Nanobody substitutions against a Streptomyces acyl carrier protein

A loop methionine is the most distinctive residue of this site, with both CDR1 and CDR2 of the starting nanobody gathered around it. It belongs to the target, an acyl carrier protein from an unclassified Streptomyces. Nothing here is measured in the lab: the structures and the effects on binding are all computed predictions.

Target sequence: MTDLDRSTLLDQLLRYVREELATGVPSDLITADSQLLELGVLDSVRTARLLAHIRTTYGVRVPPVHMTGEHFRTPATITDLILRLGSQTASL

Starting nanobody (VHH): QVQLQESGGGLVQAGGSLRLSCAASGGISSIYIMAWFRQAPGKAREFAAGILLGLGITDYEDSVKGRFTISRDNAKNTMYLQMNSLKPEDTAVYYCAAREDPDLPVPLSASDVDYWGKGTQVTVSS

A model of the two together, with the target as the first chain:
């Protein structure tokens, strides 16, 4: 069982967002509290890419009911969603 | 498994408005994208508008931007297409479409659709 702590997961997610989703935006402008939807970082293509990344890297599938603006607002809230969904999943 | 039922089509004069509805039932908890396609006489079925469920990210074919608005009522499991400033070129059969897999963007090709409705006719007279 891999127990990924919040700070490590957030750092990993921030790196992914900076490098793969928000290309062309200076890295220091993307923080844990950056409003990803408001900044236009998450369009339909990038959202599909993010969901695939979460599934393949963390083993977490985000159900449609949890794809909400609240959960996807910032890298911090996405991190919290991943942790919550991971804790609800039975061991594989 | 998923069933889609369109309604609201009809005959309208140019410049008029219509609101299409698509009621979804069955195994809908796994649907990530819903969309409207349209098929004009003698043409292929083409994407018109779509919505990523939950986040509400929408996209539109260029010829309908600013005139059509896609929306959803989560409580009723119903998607809507508000069509304003209708033109004769909007005359088509309109199909509700749904996709279960989240790894494609909202503008879908017809071959990426998992479930189709039966279609509803919209006719815009000049």

Numbering runs sequentially along each chain and follows no antibody scheme. The methionine is target M67. In CDR1, binder Y32 lies against it and target P64, and hydrogen bonds to the backbone of target V62. In CDR2, binder L52 contacts target T47 and M67, while binder L55 rests on target M67, T68 and F72 and shares a main-chain hydrogen bond with the methionine. Binder I57 covers target D43 and S44. From CDR3, P105 meets target V45 and V106 meets target S44.

Each round is built on, and compared with, the best design so far, which I call the reference.

Round 1. The substitutions are I31V + D103E. Binder I31 in CDR1 only grazes target P64, and D103 in CDR3 just reaches target A48. Predicted affinity increases, and the pair becomes part of the reference. V31 stays as marginal as the isoleucine, but E103 now lies along target helix residues L51, A52 and R55 and forms a salt bridge with the arginine. The extra methylene probably gives the carboxylate more reach while adding some packing. The contacts point to D103E, though the two substitutions are not tested separately.

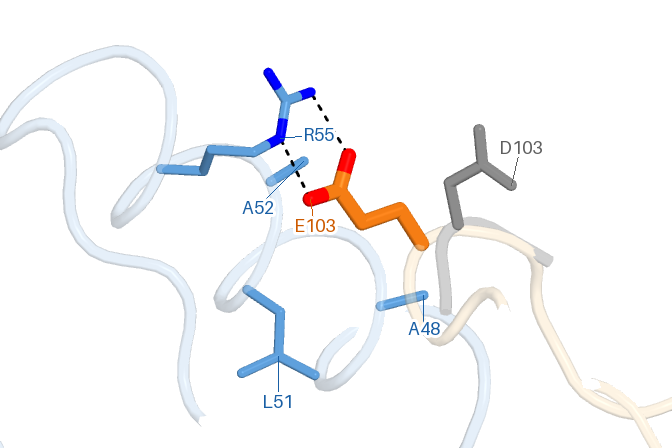
D103E beside target A48, L51, A52 and R55, with the old side chain in gray, the new one in orange and target residues in blue. Each close-up shows one of several predicted models, with close polar atoms joined by dashes; the text follows the consensus of the predictions, so the two can differ.

Round 2. E103D + L104I changes two CDR3 neighbors: the glutamate that contacts target L51, A52 and R55, and a leucine that brushes target A48. Computed binding goes down, so the reference stands. D103 makes the salt bridge with target R55 in this model and still meets A52, but its packing against target L51 and R55 is gone. This suggests that the longer side chain offers more than a charge pair, although L104I may share responsibility.

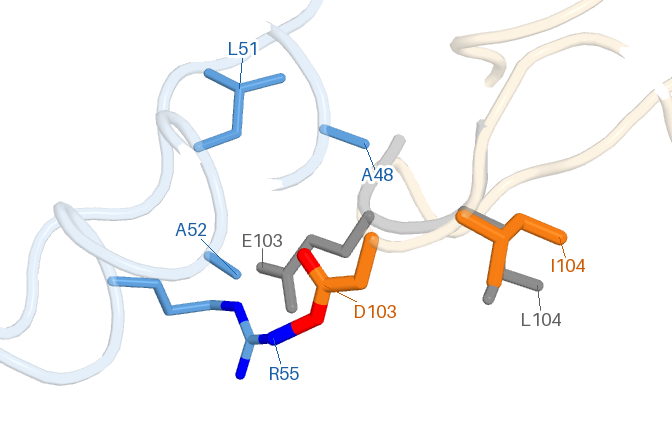
E103D + L104I with target A48, L51, A52 and R55.

Round 3. L104V shortens the CDR3 leucine that lightly touches target A48. Predicted affinity is about the same, and the substitution is not kept. Valine makes the same faint contact, so the size of this side chain seems to matter little.

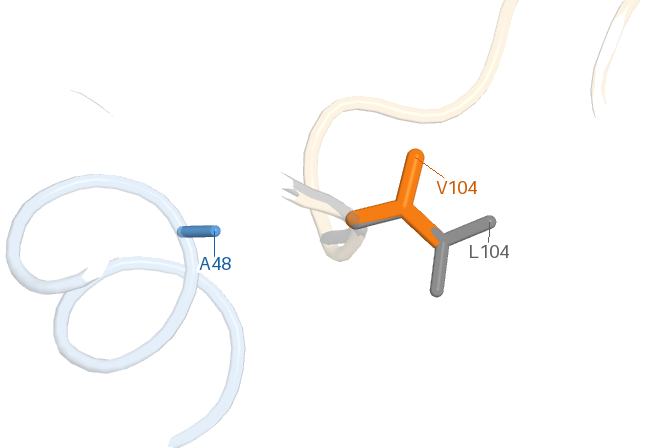
L104V next to target A48.

Round 4. S30G removes a CDR1 side chain at the fringe of target P64. Computed binding hardly moves, and serine stays. G30 remains at that fringe, while elsewhere a backbone hydrogen bond between binder E100 and target R61 disappears. That bond apparently contributes little, or its loss is offset.

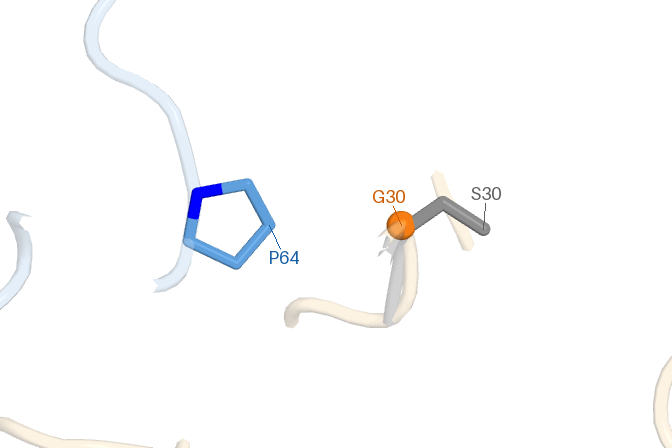
S30G near target P64.

Round 5. L52Q puts an amide in place of the CDR2 leucine that sits against target T47 and M67. It is predicted to weaken binding and is dropped. Binder Q52 loses the threonine and scarcely reaches the methionine. A threonine methyl and a methionine side chain offer a largely nonpolar surface, which probably cannot repay glutamine for the water it must shed.

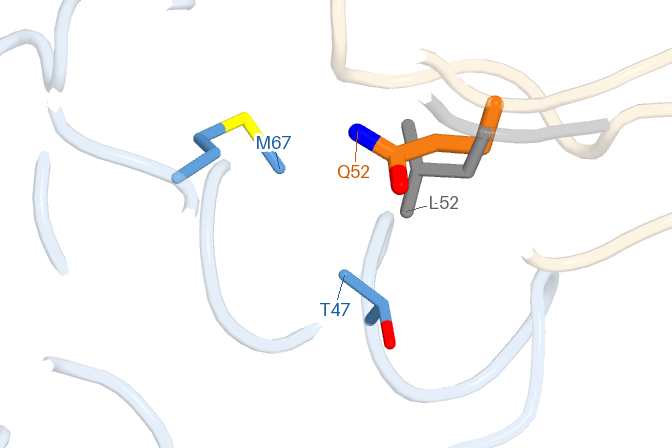
L52Q with target T47 and M67.

Round 6. P107R replaces a CDR3 proline that has only a glancing contact with target S44. The variant is superior by the score, so the reference now carries I31V + D103E + P107R. R107 has no consistent contact with the target, and the contacts therefore do not explain the gain. Releasing proline's backbone constraint or adding a positive charge could matter, but both are guesses.

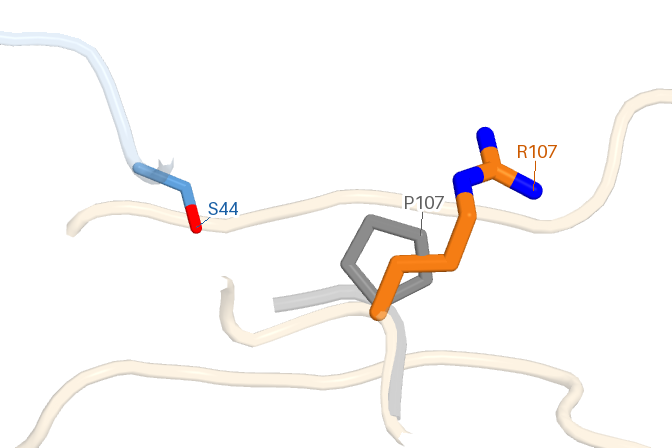
P107R with target S44.

Round 7. S29E adds a negative charge in CDR1, where the serine skims target P64. Predicted binding is essentially unchanged, and the reference is retained. Glutamate is just as peripheral and finds no charged partner.

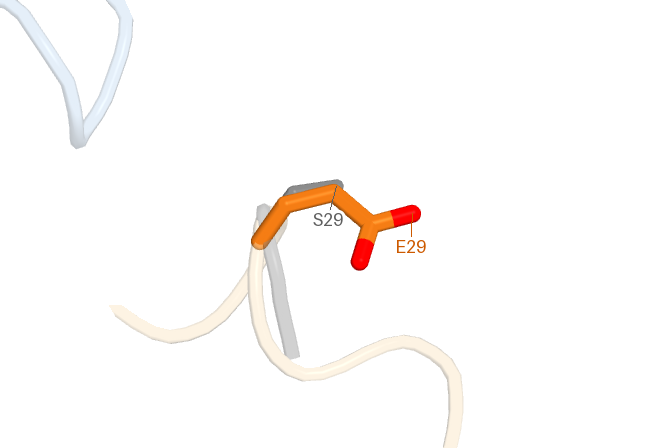
S29E, with no target residue close enough to draw.

Round 8. S29F places an aromatic ring at the same position, again replacing the serine on the outskirts of target P64. The result is level with the reference and is not adopted. F29 gains no real packing, presumably because it sits too far out to bury its ring against the target.

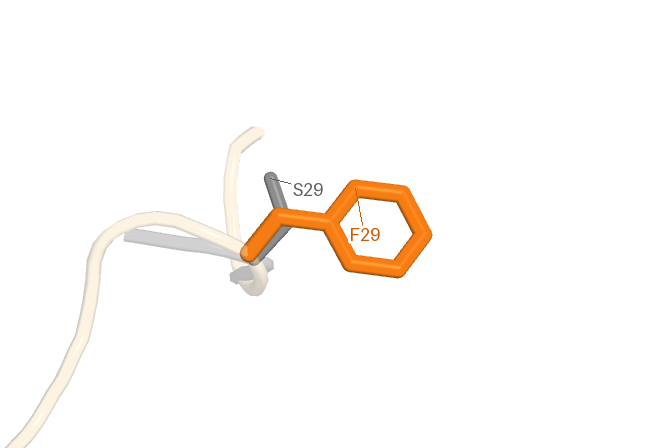
S29F, with no target residue within drawing range.

Round 9. I57N + P105H replaces the CDR2 isoleucine over target D43 and S44, together with the CDR3 proline on target V45. Predicted affinity decreases sharply, and both are discarded. The model gives no reliable placement for this variant, so there are no new contacts to interpret. Making two nonpolar contact residues more polar may undermine this side of the interface, but the loss cannot be assigned to either one.

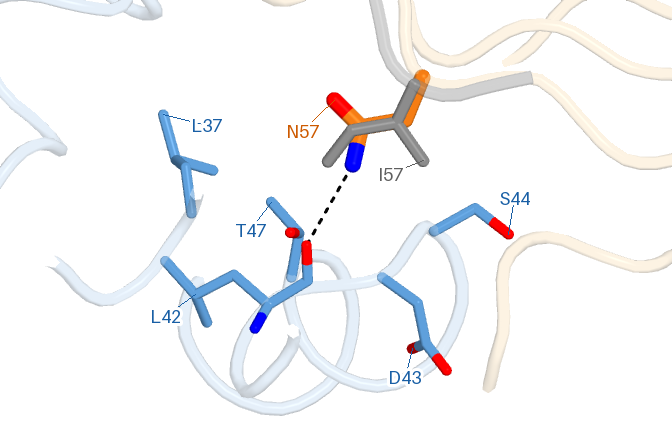
I57N with target L37, L42, D43, S44 and T47.

Round 10. P105L changes only the proline that rests on target V45. Computed binding goes down by a large margin, and proline is retained. L105 still lies against that valine, so the contacts alone do not account for the drop. A likely reason is that the compact ring fits closely and holds CDR3 in a useful shape, which a larger, more flexible leucine cannot do. Losing the proline could also explain round 9, although that does not clear I57N.

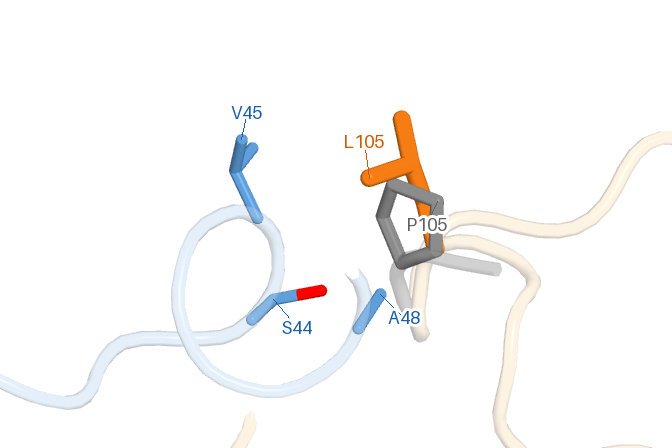
P105L with target S44, V45 and A48.

Round 11. E100Y swaps a CDR3 glutamate, in marginal contact with target R61, for an aromatic residue. Predicted affinity holds steady, and the reference stays. Y100 makes no lasting contact with the target. As in round 4, the link to target R61 looks dispensable.

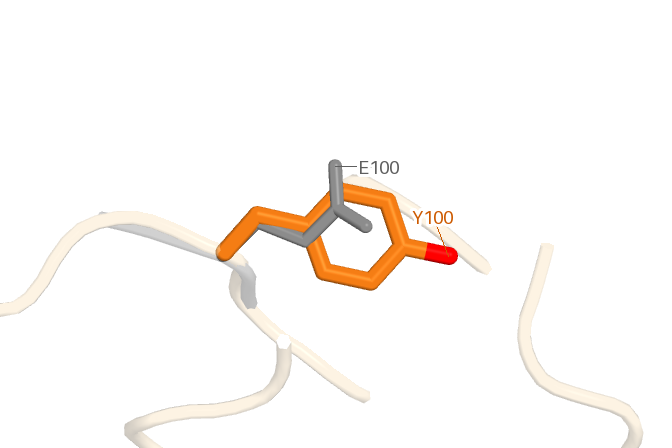
E100Y, with no target residue near enough to be shown.

Round 12. Y32W enlarges the CDR1 tyrosine, which in the reference lies against target P63, P64 and M67 and hydrogen bonds to the backbone of target V62. This is expected to hurt binding severely and is rejected. W32 contacts all of those residues, and binder I57 picks up target T47, but the hydrogen bond is lost. The tyrosine hydroxyl probably meets the target backbone at a geometry that the bulkier indole cannot reproduce, and the added packing does not compensate.

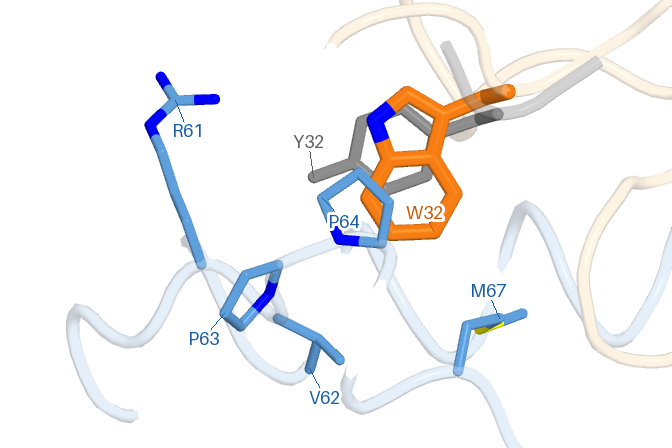
Y32W with target R61, V62, P63, P64 and M67.

Round 13. S29E + L104V combines substitutions at the serine near target P64 and the leucine near target A48, both in slight contact. Computed binding is about the same, and neither is carried forward. The new side chains stay just as marginal, so two individually neutral changes show no sign of cooperating.

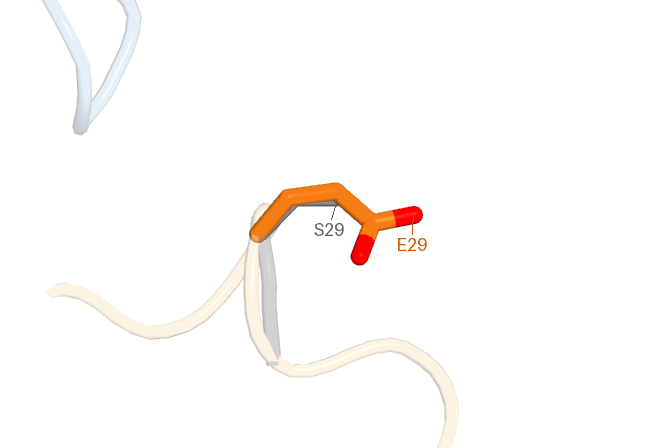
S29E from this pair, with no target residue close enough to draw.

Round 14. Y32L + L55I alters two residues around target M67. The tyrosine also contacts target P63, P64 and the V62 backbone, while the CDR2 leucine also contacts target T68 and F72. The variant is inferior by the score and is set aside. L32 keeps target P64 and M67 but loses P63 and the hydrogen bond. Binder I55 preserves the leucine's contacts, including the main-chain bond, and adds target L37, while binder I57 gains target L37 and T47. The missing tyrosine is the likelier cause, consistent with round 12, but neither substitution is tested alone.

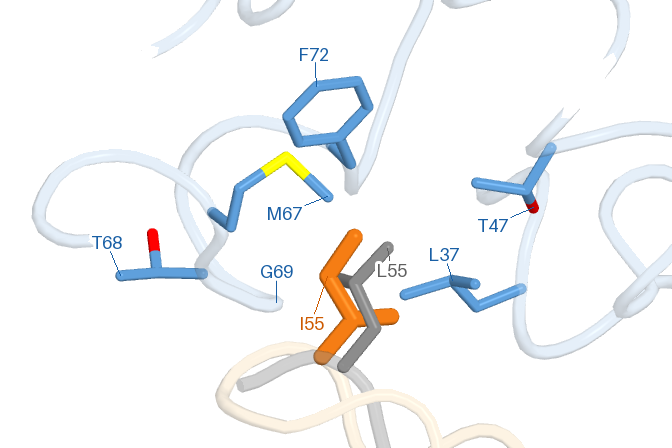
L55I with target L37, T47, M67, T68, G69 and F72.

Round 15. I28T + A110V changes a CDR1 residue and a CDR3 residue, neither in regular contact with the target. Predicted affinity shows no clear change, so the pair is left out. T28 and V110 also stay off the target. Binder I57 again picks up target T47, with no evident benefit.

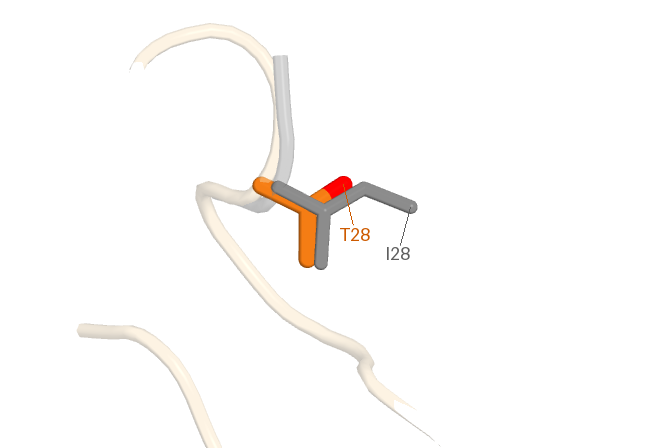
I28T from this pair, with no target residue within drawing range.

Round 16. L104V returns as a single substitution, now with R107 present, at the leucine that brushes target A48. It is again neutral by the score, and leucine stays. V104 only grazes the alanine, and binder I57 meets target T47 once more. That contact appears in both neutral and inferior variants, so it seems a poor sign of improvement.

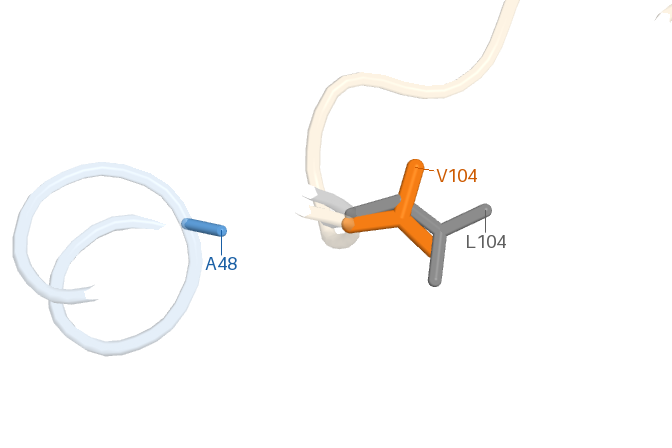
L104V beside target A48.

Round 17. I28T is made alone, at the CDR1 isoleucine that has no stable target contact. Computed binding stays about where it is, and so does the reference. Threonine does not engage the target either. Taken with round 15, this suggests that A110V is also close to neutral.

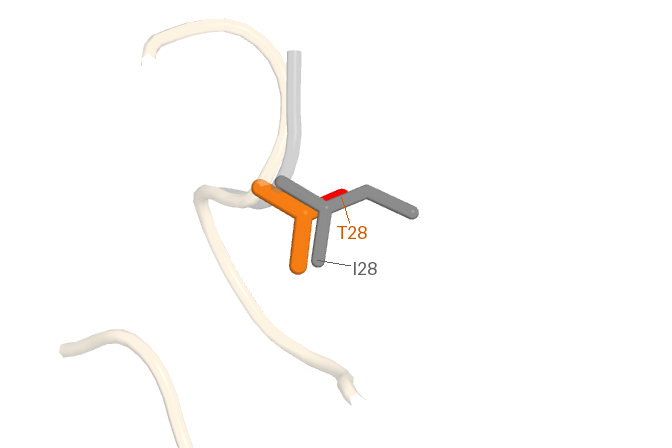
I28T, with no target residue near enough to be shown.

The best design overall is the reference from round 6, carrying I31V + D103E + P107R. It is predicted to bind far better than the starting nanobody, and its interface is modelled with confidence.

Final sequence: QVQLQESGGGLVQAGGSLRLSCAASGGISSVYIMAWFRQAPGKAREFAAGILLGLGITDYEDSVKGRFTISRDNAKNTMYLQMNSLKPEDTAVYYCAAREDPELPVRLSASDVDYWGKGTQVTVSS

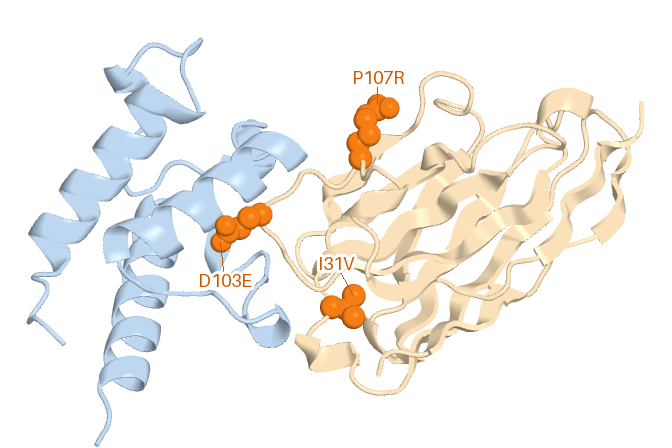
The whole final complex, with the target in pale blue, the binder in pale orange and the side chains that differ from the start as orange spheres.

Around target M67, the predictions favor a tyrosine at binder position 32, with its ring against target P63 and P64 and a hydrogen bond to the V62 backbone. They also favor a nonpolar leucine at binder position 52. Binder L55 and I57 supply further aliphatic packing, but they are only changed in pairs, so their individual requirements remain uncertain.

Along the target helix, the predictions favor proline at binder position 105 against target V45, and a glutamate at 103, long enough to lie on target L51 and A52 while pairing with R55. In the final model, binder P102 also rests on target L51, and binder V106 contacts target S44 with a backbone hydrogen bond, though neither position is varied. Arginine is preferred to proline at binder position 107, for reasons the contacts do not reveal.

The substitutions to avoid, by these predictions, are those that give up the Y32 hydrogen bond, put a polar amide at binder position 52 or replace P105, even when the new residue still touches the target. Those tried at binder positions 28, 29, 30, 100, 104 and 110, on or beyond the rim of the interface, offer no predicted gain.